An arginine on a helix of the ribonuclease P protein component lies in the middle of this site, with a tyrosine on one side and a histidine on the other. The binder is an antibody Fv, with residues numbered sequentially along VH and VL.

Target sequence: MPAGREGASVFLPDSLRQFRLPRKCLLKKNQDFVTVYRHGRRVHGAGFSIIFLENGRECSRIGISISRKIKGAVVRNRIKRIFRESFRLQRDTYPRGADIVISVRPGFSVDSPARISKAVERVLKEESG

Starting VH and VL: VH: QVQLQESGPGLVKPSETLSLTCTVSGFSVDSYPWHWVRQAPGKGLEWLGVIVEEGLTSYNTPFTSRLTISVDTSKNQFSLKLSSVTAADTAVYYCAREDDLAFDHWGQGTLVTVSS VL: EIVLTQSPDFQSVTPKEKVTITCRASQSVGSYLHWYQQKPDQSPKLLIKHASTLASGIPSRFSGSGSGTDFTLTINSLEAEDAATYYCQQDSQSPLTFGQGTKLEIK

A model of the two together, with the target as the first chain:
């Protein structure tokens, strides 16, 4: 039962907490984003899209790409946090063994990790169903 | 149908910036990945880079510090800037559309000569 | 970086004959390999995508085969208009790379 969890604590340093998203699970290089955009499967939700591509790794990696039309560092950082938190806490909702790009467009209005996890689950279930 | 046309100065001085624009007709520049490819005189094709949706770019390794590809949706264009050019950058420059991972439409090409 | 090596570099061929051009990748590209034709002073033109799928408007005398590391472009009954340089290109991984080209001339 401890697989994937060691305990969540605000008192642990960020670099040592297993509940924060490790750097190896973040998609960072532009080349990796472009590869997912070109080769990945796409599913679409309200104000966002999920593009994903099998990566052959033990874990999925997530990257968030936000439209330039969405202005303001506070808003943009909040969107990134919501999706990263959703992925961290509800990883089974997301494609396994995949590089995942979340493309966020104008009109995106979801404001919590719990709501975004539910939206992600619905979008992925509709594509499979 | 889809048409691509490169434009820009045909002569650039060494150490300056080569700047080209590809004008897209028949489709929105937001709808496809767009590539730049060049060909030195008498040589083969060399991929330079790509711009995809939302403005993300990927560049060939030798060009990562000198190359910028950008899009102007209001003019339905995408552009190339290559800084600090030398004679080795003399080439015909092509813009190309990617569809289904292949380059299915190419511009006519424009020769850029780097000469002191 | 994936290196594509074409063979031959140059071939002088007789009309109506079968021509085979090969492309070898330094590591597997799956079926992410495309073929282009370039006539003198013209832009490249897509011939074959995904190793074996004929592009729109391309004559059926052209065909492609292979997967992984070894690929072949075949021209089955060469026409005079097929005199050109042919390039393979992979898009399995960045950077995208082209083969060095194969120039065909008509005898």
């Amino acid at each position: 039962m401890p697989a994937g969890r060691e305990g969540a604590s605000v008192f642990l340093p960020d670099s040592l907490r297993q509940f924060r998203l490790p750097r190896k699970c973040l998609l960072k290089k532009n080349q990796d984003f472009v590869t997912v955009y070109r080769h990945g499967r796409r599913v679409h939700g309200a104000g966002f899209s999920i593009i994903f591509l099998e990566n052959g790794r033990e874990c999925s990696r997530i990257g968030i790409s936000i439209s330039r039309k969405i202005k303001g560092a506070v808003v943009r950082n909040r969107i990134k946090r919501i999706f990263r938190e959703s992925f961290r806490l509800q990883r089974d909702t997301y494609p396994r063994g995949a590089d995942i790009v979340i493309s966020v467009r104008p009109g995106f209005s979801v404001d919590s990790p719990a709501r975004i996890s539910k939206a992600v689950e619905r979008v992925l279930k509709e594509e499979s169903g | 149908q889809v048409q691509l046309q490169e434009s820009g100065p045909g002569l650039v001085k060494p150490s300056e910036t080569l700047s080209l624009t590809c004008t897209v007709s028949g489709f929105s520049v937001d709808s496809y990945p767009w590539h730049w490819v060049r060909q030195a005189p008498g040589k083969g094709l060399e991929w330079l880079g790509v711009i995809v949706e939302e403005g993300l770019t990927s560049y060939n390794t030798p060009f990562t510090s000198r190359l910028t590809i950008s899009v102007d949706t209001s003019k339905n264009q995408f552009s190339l800037k290559l800084s600090s050019v030398t004679a080795a950058d003399t080439a015909v420059y092509y813009c190309a559309r990617e569809d289904d991972l292949a380059f299915d439409h190419w511009g006519q090409g424009t020769l850029v000569t780097v000469s002191s | 970086e994936i290196v594509l090596t074409q063979s031959p570099d140059f071939q002088s061929v007789t009309p109506k004959e079968k021509v085979t051009i090969t492309c070898r990748a330094s590591q597997s590209v799956g079926s992410y390999l495309h073929w282009y034709q370039q006539k003198p002073d013209q832009s490249p033109k897509l011939l074959i995508k995904h190793a074996s799928t004929l592009a729109s408007g391309i004559p059926s005398r052209f065909s492609g085969s292979g997967s992984g590391t070894d690929f072949t472009l075949t021209i089955n009954s060469l026409e005079a208009e097929d005199a050109a340089t042919y390039y393979c290109q992979q898009d399995s991984q960045s950077p995208l790379t082209f083969g060095q080209g194969t120039k065909l001339e008509i005898k």

That arginine, target R38, begins with salt bridges to VH E98 and VL D91. CDR-H2 lies against target F33, V34 and Y37, while VH L101 and VL Y32 meet target H39. However plausible, all structures and binding effects here are computed predictions, not measurements.

## Step 1: VH L56T and E98Y

With VH L56T and E98Y, the binder likely ranks far below the running best, which is the starting design. VH L56 rests on target F33 and Y37, and VH E98 pairs with target R38. The variant has no reliable pose. Threonine offers less nonpolar surface and tyrosine lacks the negative charge, so either change could be responsible.

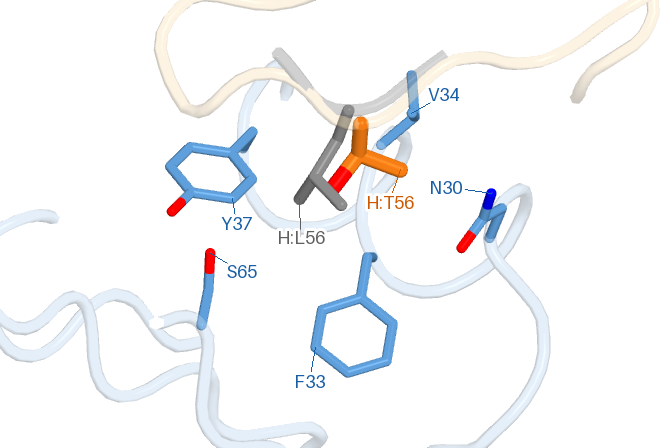
VH L56T is overlaid on the earlier pose near target N30, F33, V34, Y37 and S65, with the old side chain gray, the new one orange and the target blue. The close-ups each come from a single predicted structure, whose polar contacts are dashed; a bond that most other predictions lack is treated as absent in the text.

## Step 2: VL Y32F

Predicted binding with VL Y32F worsens sharply. The tyrosine in CDR-L1 lies against target H39, and phenylalanine removes only its hydroxyl, yet the binder can no longer be placed with confidence. The original contact does not explain so large a loss.

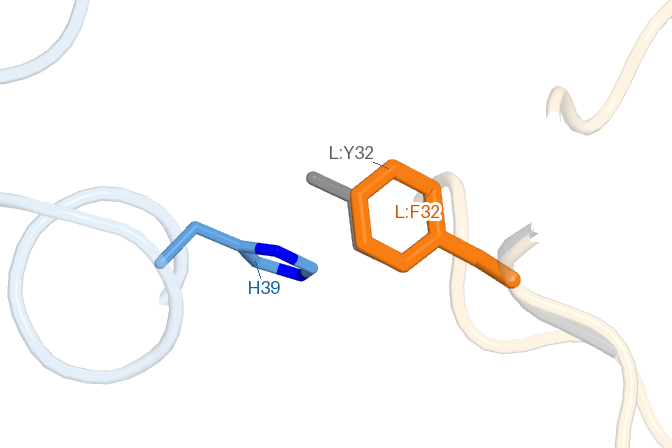
VL Y32F is overlaid on the earlier pose beside target H39.

## Step 3: VH L56I and VL Y32R

Together, VH L56I and VL Y32R likely disfavor complex formation strongly. No dependable pose remains. Isoleucine branches nearer the backbone and may fit target F33 and Y37 less well, while arginine puts positive charge near target H39 on an already basic surface. Their effects cannot be separated.

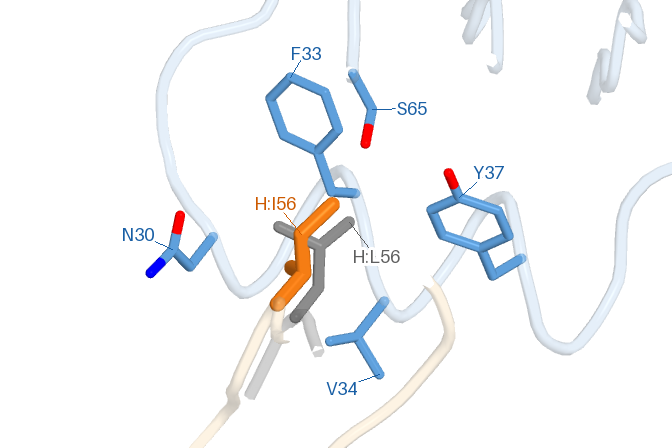
VH L56I is shown with target N30, F33, V34, Y37 and S65.

## Step 4: VH S58M

Swap in VH S58M and the binder ends up much weaker in the prediction. The small CDR-H2 serine sits against target Q31 and V34, and with methionine the placement becomes uncertain. There may be too little room for a long side chain.

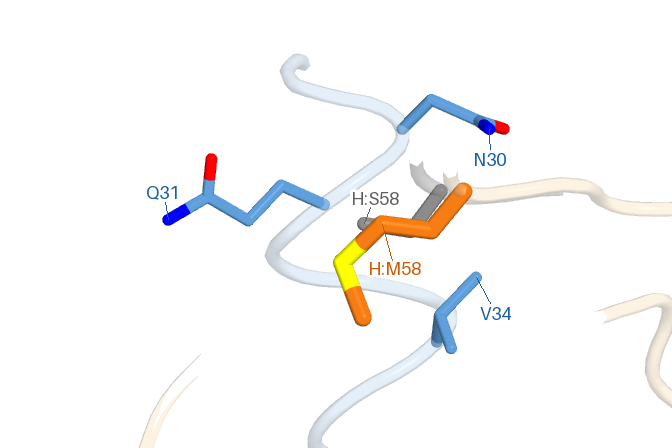
VH S58M is shown with target N30, Q31 and V34.

## Step 5: VH E53D and VL D91T

VH E53D and VL D91T in the binder: likely a far poorer binder than the running best. VH E53 forms a salt bridge with target R42, as VL D91 does with target R38. Shortening one acid and removing the other could cost both bridges, though there is no trustworthy pose to confirm it.

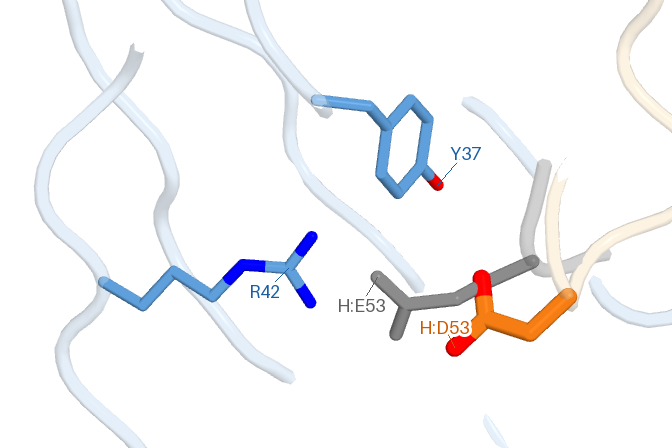
VH E53D is overlaid on the earlier pose near target Y37 and R42.

## Step 6: VL Y32D

The model suggests that VL Y32D leaves affinity for the target lower than before. The ring against target H39 gives way to a short acid, and the pose is unresolved. The loss is smaller than with phenylalanine, perhaps because negative charge suits this basic surface. The starting design remains the running best.

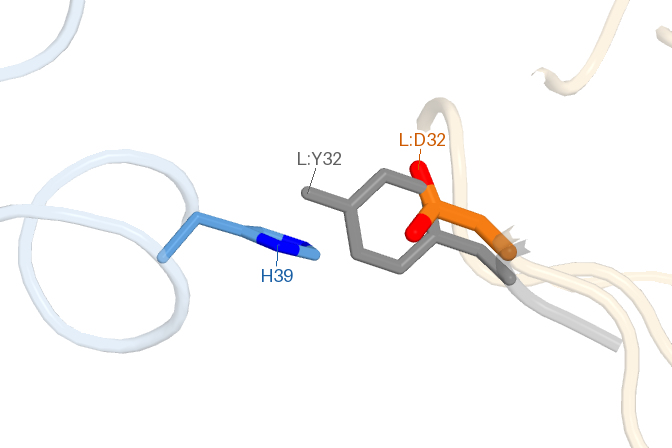
VL Y32D is shown beside target H39.

## Step 7: VH T57S and VL Q93G

With VH T57S and VL Q93G, the binder likely ranks above the running best, and both changes are carried forward. VH residue 57 only grazes target N30 and V34 in either form, and VL residue 93 has no lasting contact. Nearby, VH E53 trades its bridge to target R42 for hydrogen bonds to target Y37 and S65, and VH E54 meets target R68. The smaller side chains may act indirectly, letting the loops settle differently.

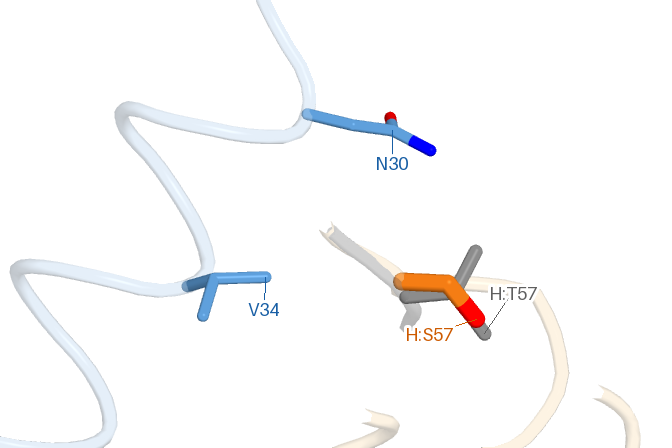
VH T57S is shown with target N30 and V34.

## Step 8: VH E54A and G55D, VL Y32P and S94T

Predicted binding with VH E54A and G55D plus VL Y32P and S94T improves, and all four are kept. The acid in CDR-H2 moves along by one position: VH A54 only brushes the target, while VH D55 forms a salt bridge with target R68 in place of glycine's backbone hydrogen bond to target N30. VH E53 gives up its two hydrogen bonds and returns to target R42.

VL T94 turns a faint contact with target Q31 into packing and a hydrogen bond. VL P32 loses touch with target H39, so an aromatic ring there is dispensable in this combination. No single change can take the credit.

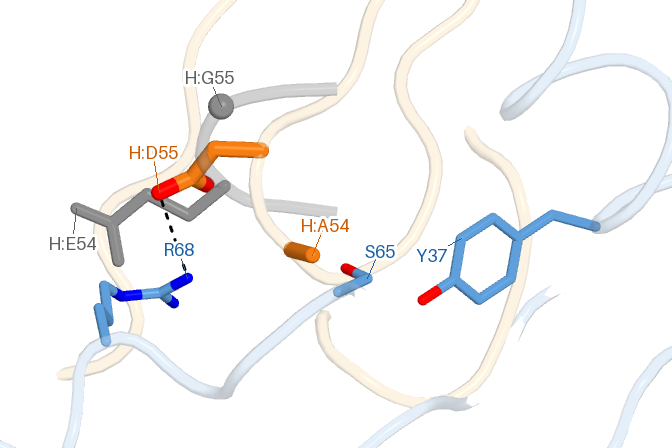
VH G55D and E54A are shown with target Y37, S65 and R68.

## Step 9: VH E53Q and VL L96D

VH E53Q with VL L96D likely leaves complex formation about where it is. VH Q53 loses the bridge to target R42 but stays against target Y37 and hydrogen bonds to it. VL D96 gains a salt bridge to target R38, which in turn loses contact with VH V50. Gains and losses may cancel, and neither change is kept.

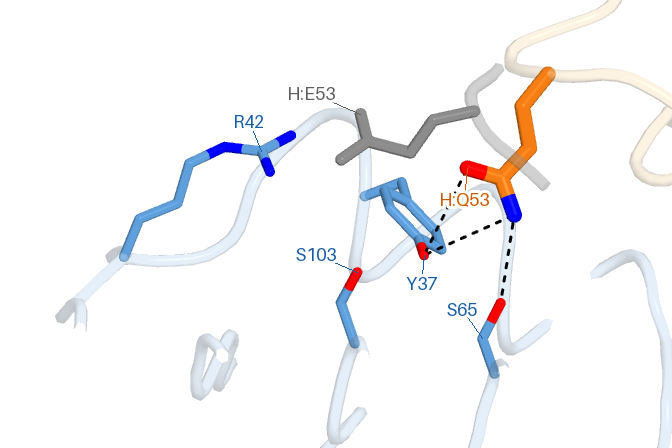
VH E53Q is shown with target Y37, R42, S65 and S103.

## Step 10: VL L96I

Swap in VL L96I and the design ends up a stronger predicted binder, becoming the running best. Leucine and isoleucine both only skim target R38 from CDR-L3, so the contacts leave the gain unexplained.

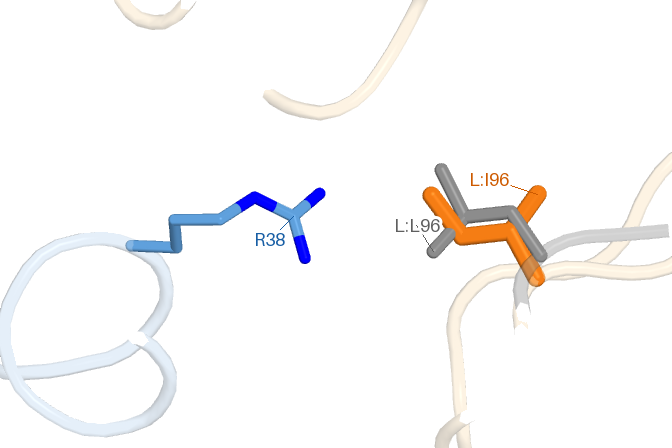
VL L96I is shown beside target R38.

## Step 11: VH S57T and S58N

VH S57T and S58N in the binder: likely a much poorer binder than the running best. The restored threonine gains a backbone hydrogen bond to target N30, and asparagine keeps the contact with target V34, so no lost contact accounts for the drop. Like step 4, it is consistent with VH position 58 preferring a small residue, although the threonine may contribute.

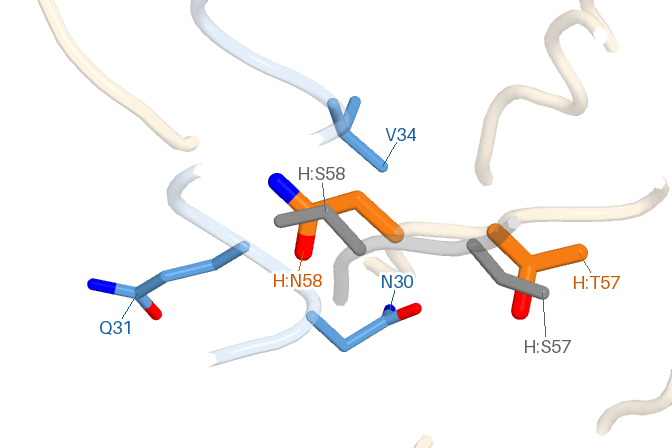
VH S58N and S57T are shown with target N30, Q31 and V34.

## Step 12: VH W34N and VL P95E

The model suggests that VH W34N and VL P95E leave affinity higher than before, and both join the running best. Neither position holds a steady target contact before or after. However, VL D91 gains a hydrogen bond to target H39, and the VL G93 backbone gains one to target T35. Replacing a bulky tryptophan or a rigid proline may let the loops adjust.

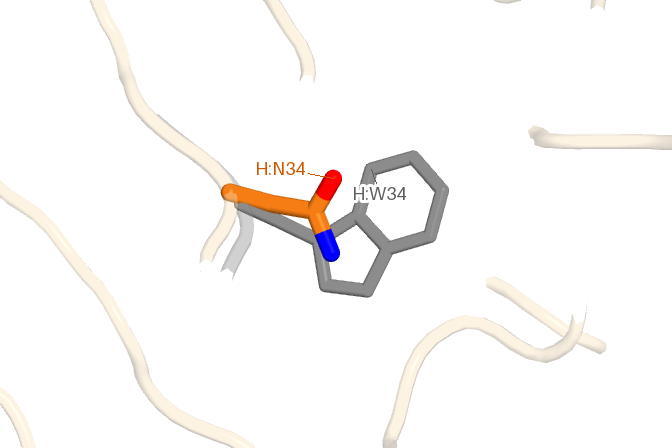
VH W34N is shown, with no target residue near enough to draw.

## Step 13: VH S57T and E98M

With VH S57T and E98M, the binder likely ranks far below the running best. No credible pose emerges. Methionine cannot replace the salt bridge from VH E98 to target R38, a plausible cause given that VH S57 has only glancing contacts. Still, the same threonine appears in step 11, so the blame may be shared.

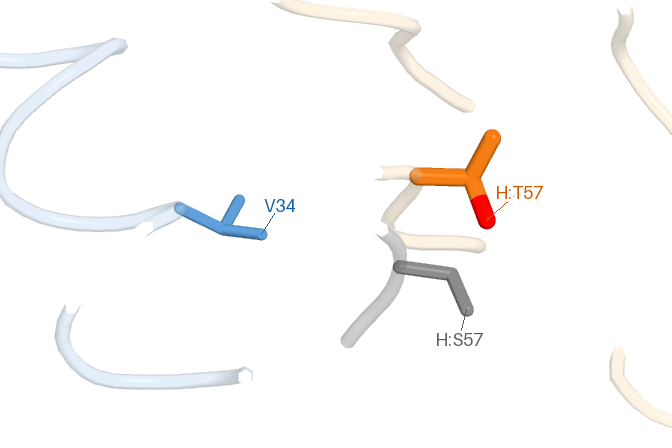
VH S57T is shown beside target V34.

## Step 14: VH E53D

Predicted binding with VH E53D alone worsens. Glutamate lies along target Y37 and reaches target R42, whereas aspartate does neither and merely grazes target S65. New contacts from VH A54 to target R68 and from the VH D55 backbone to target N30 do not compensate. With the charge unchanged, reach seems to be what matters.

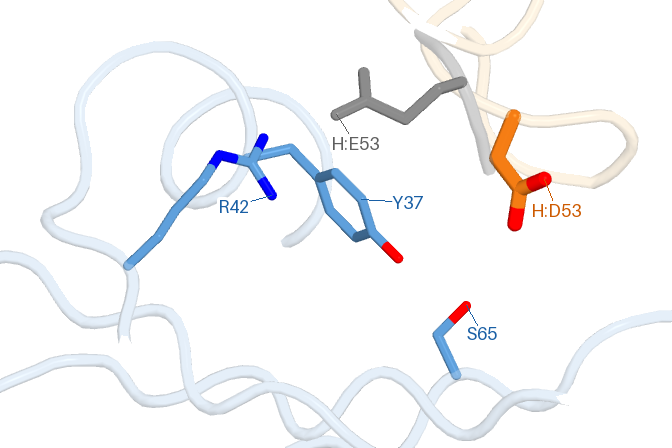
VH E53D is shown with target Y37, R42 and S65.

## Step 15: VH H35Y and V52I

VH H35Y with V52I likely disfavors complex formation by a wide margin. VH Y35 hydrogen bonds to target R38, which histidine hardly reaches, and VH I52 keeps valine's contacts with target V34, Y37 and R38. But VH P33 and V50 both lose their packing against the arginine, suggesting that the added bulk disturbs its pocket.

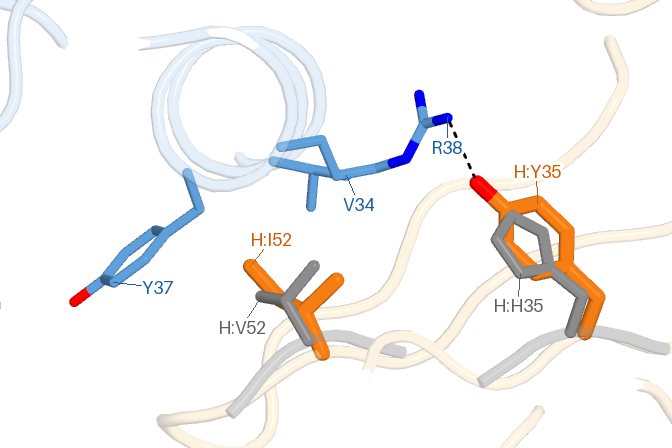
VH V52I and H35Y are shown with target V34, Y37 and R38.

## The final design

The overall best is the design from step 12, predicted to bind far better than the start. It carries VH W34N, E54A, G55D and T57S, with VL Y32P, Q93G, S94T, P95E and L96I.

Final VH and VL: VH: QVQLQESGPGLVKPSETLSLTCTVSGFSVDSYPNHWVRQAPGKGLEWLGVIVEADLSSYNTPFTSRLTISVDTSKNQFSLKLSSVTAADTAVYYCAREDDLAFDHWGQGTLVTVSS VL: EIVLTQSPDFQSVTPKEKVTITCRASQSVGSPLHWYQQKPDQSPKLLIKHASTLASGIPSRFSGSGSGTDFTLTINSLEAEDAATYYCQQDSGTEITFGQGTKLEIK

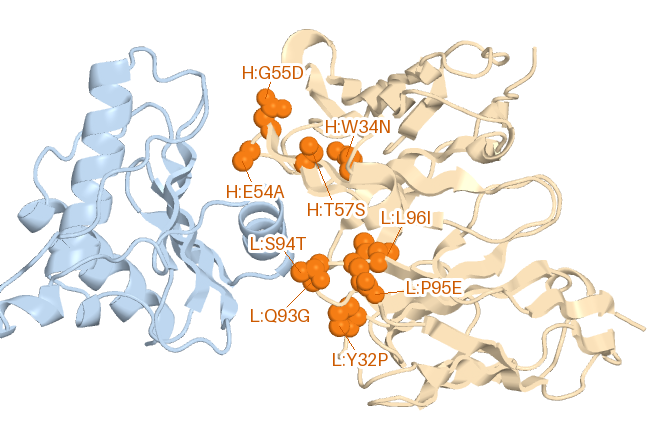
The final complex shows the target in pale blue and the binder in pale orange, with side chains that differ from the start as orange spheres.

## What this target wants

The predictions favor a snug, acidic pocket for target R38. In the confidently modelled final interface, VH E98 and VL D91 supply the charge, and VH P33, V50, V52 and L101 form the nonpolar walls. Aliphatic side chains at VH 52 and 56 cover target F33, V34 and Y37, while VH 53 is best served by an acid long enough to reach target R42. VL D91 and the VL G93 backbone add hydrogen bonds to target H39 and T35.

The predictions also favor small serines at VH 57 and 58, and they reward several changes at positions with little direct contact. They argue against shortening VH E53 or enlarging VH S58 and, on the evidence of paired changes only, against replacing VH L56, removing the acids around target R38 or crowding its pocket to gain a hydrogen bond.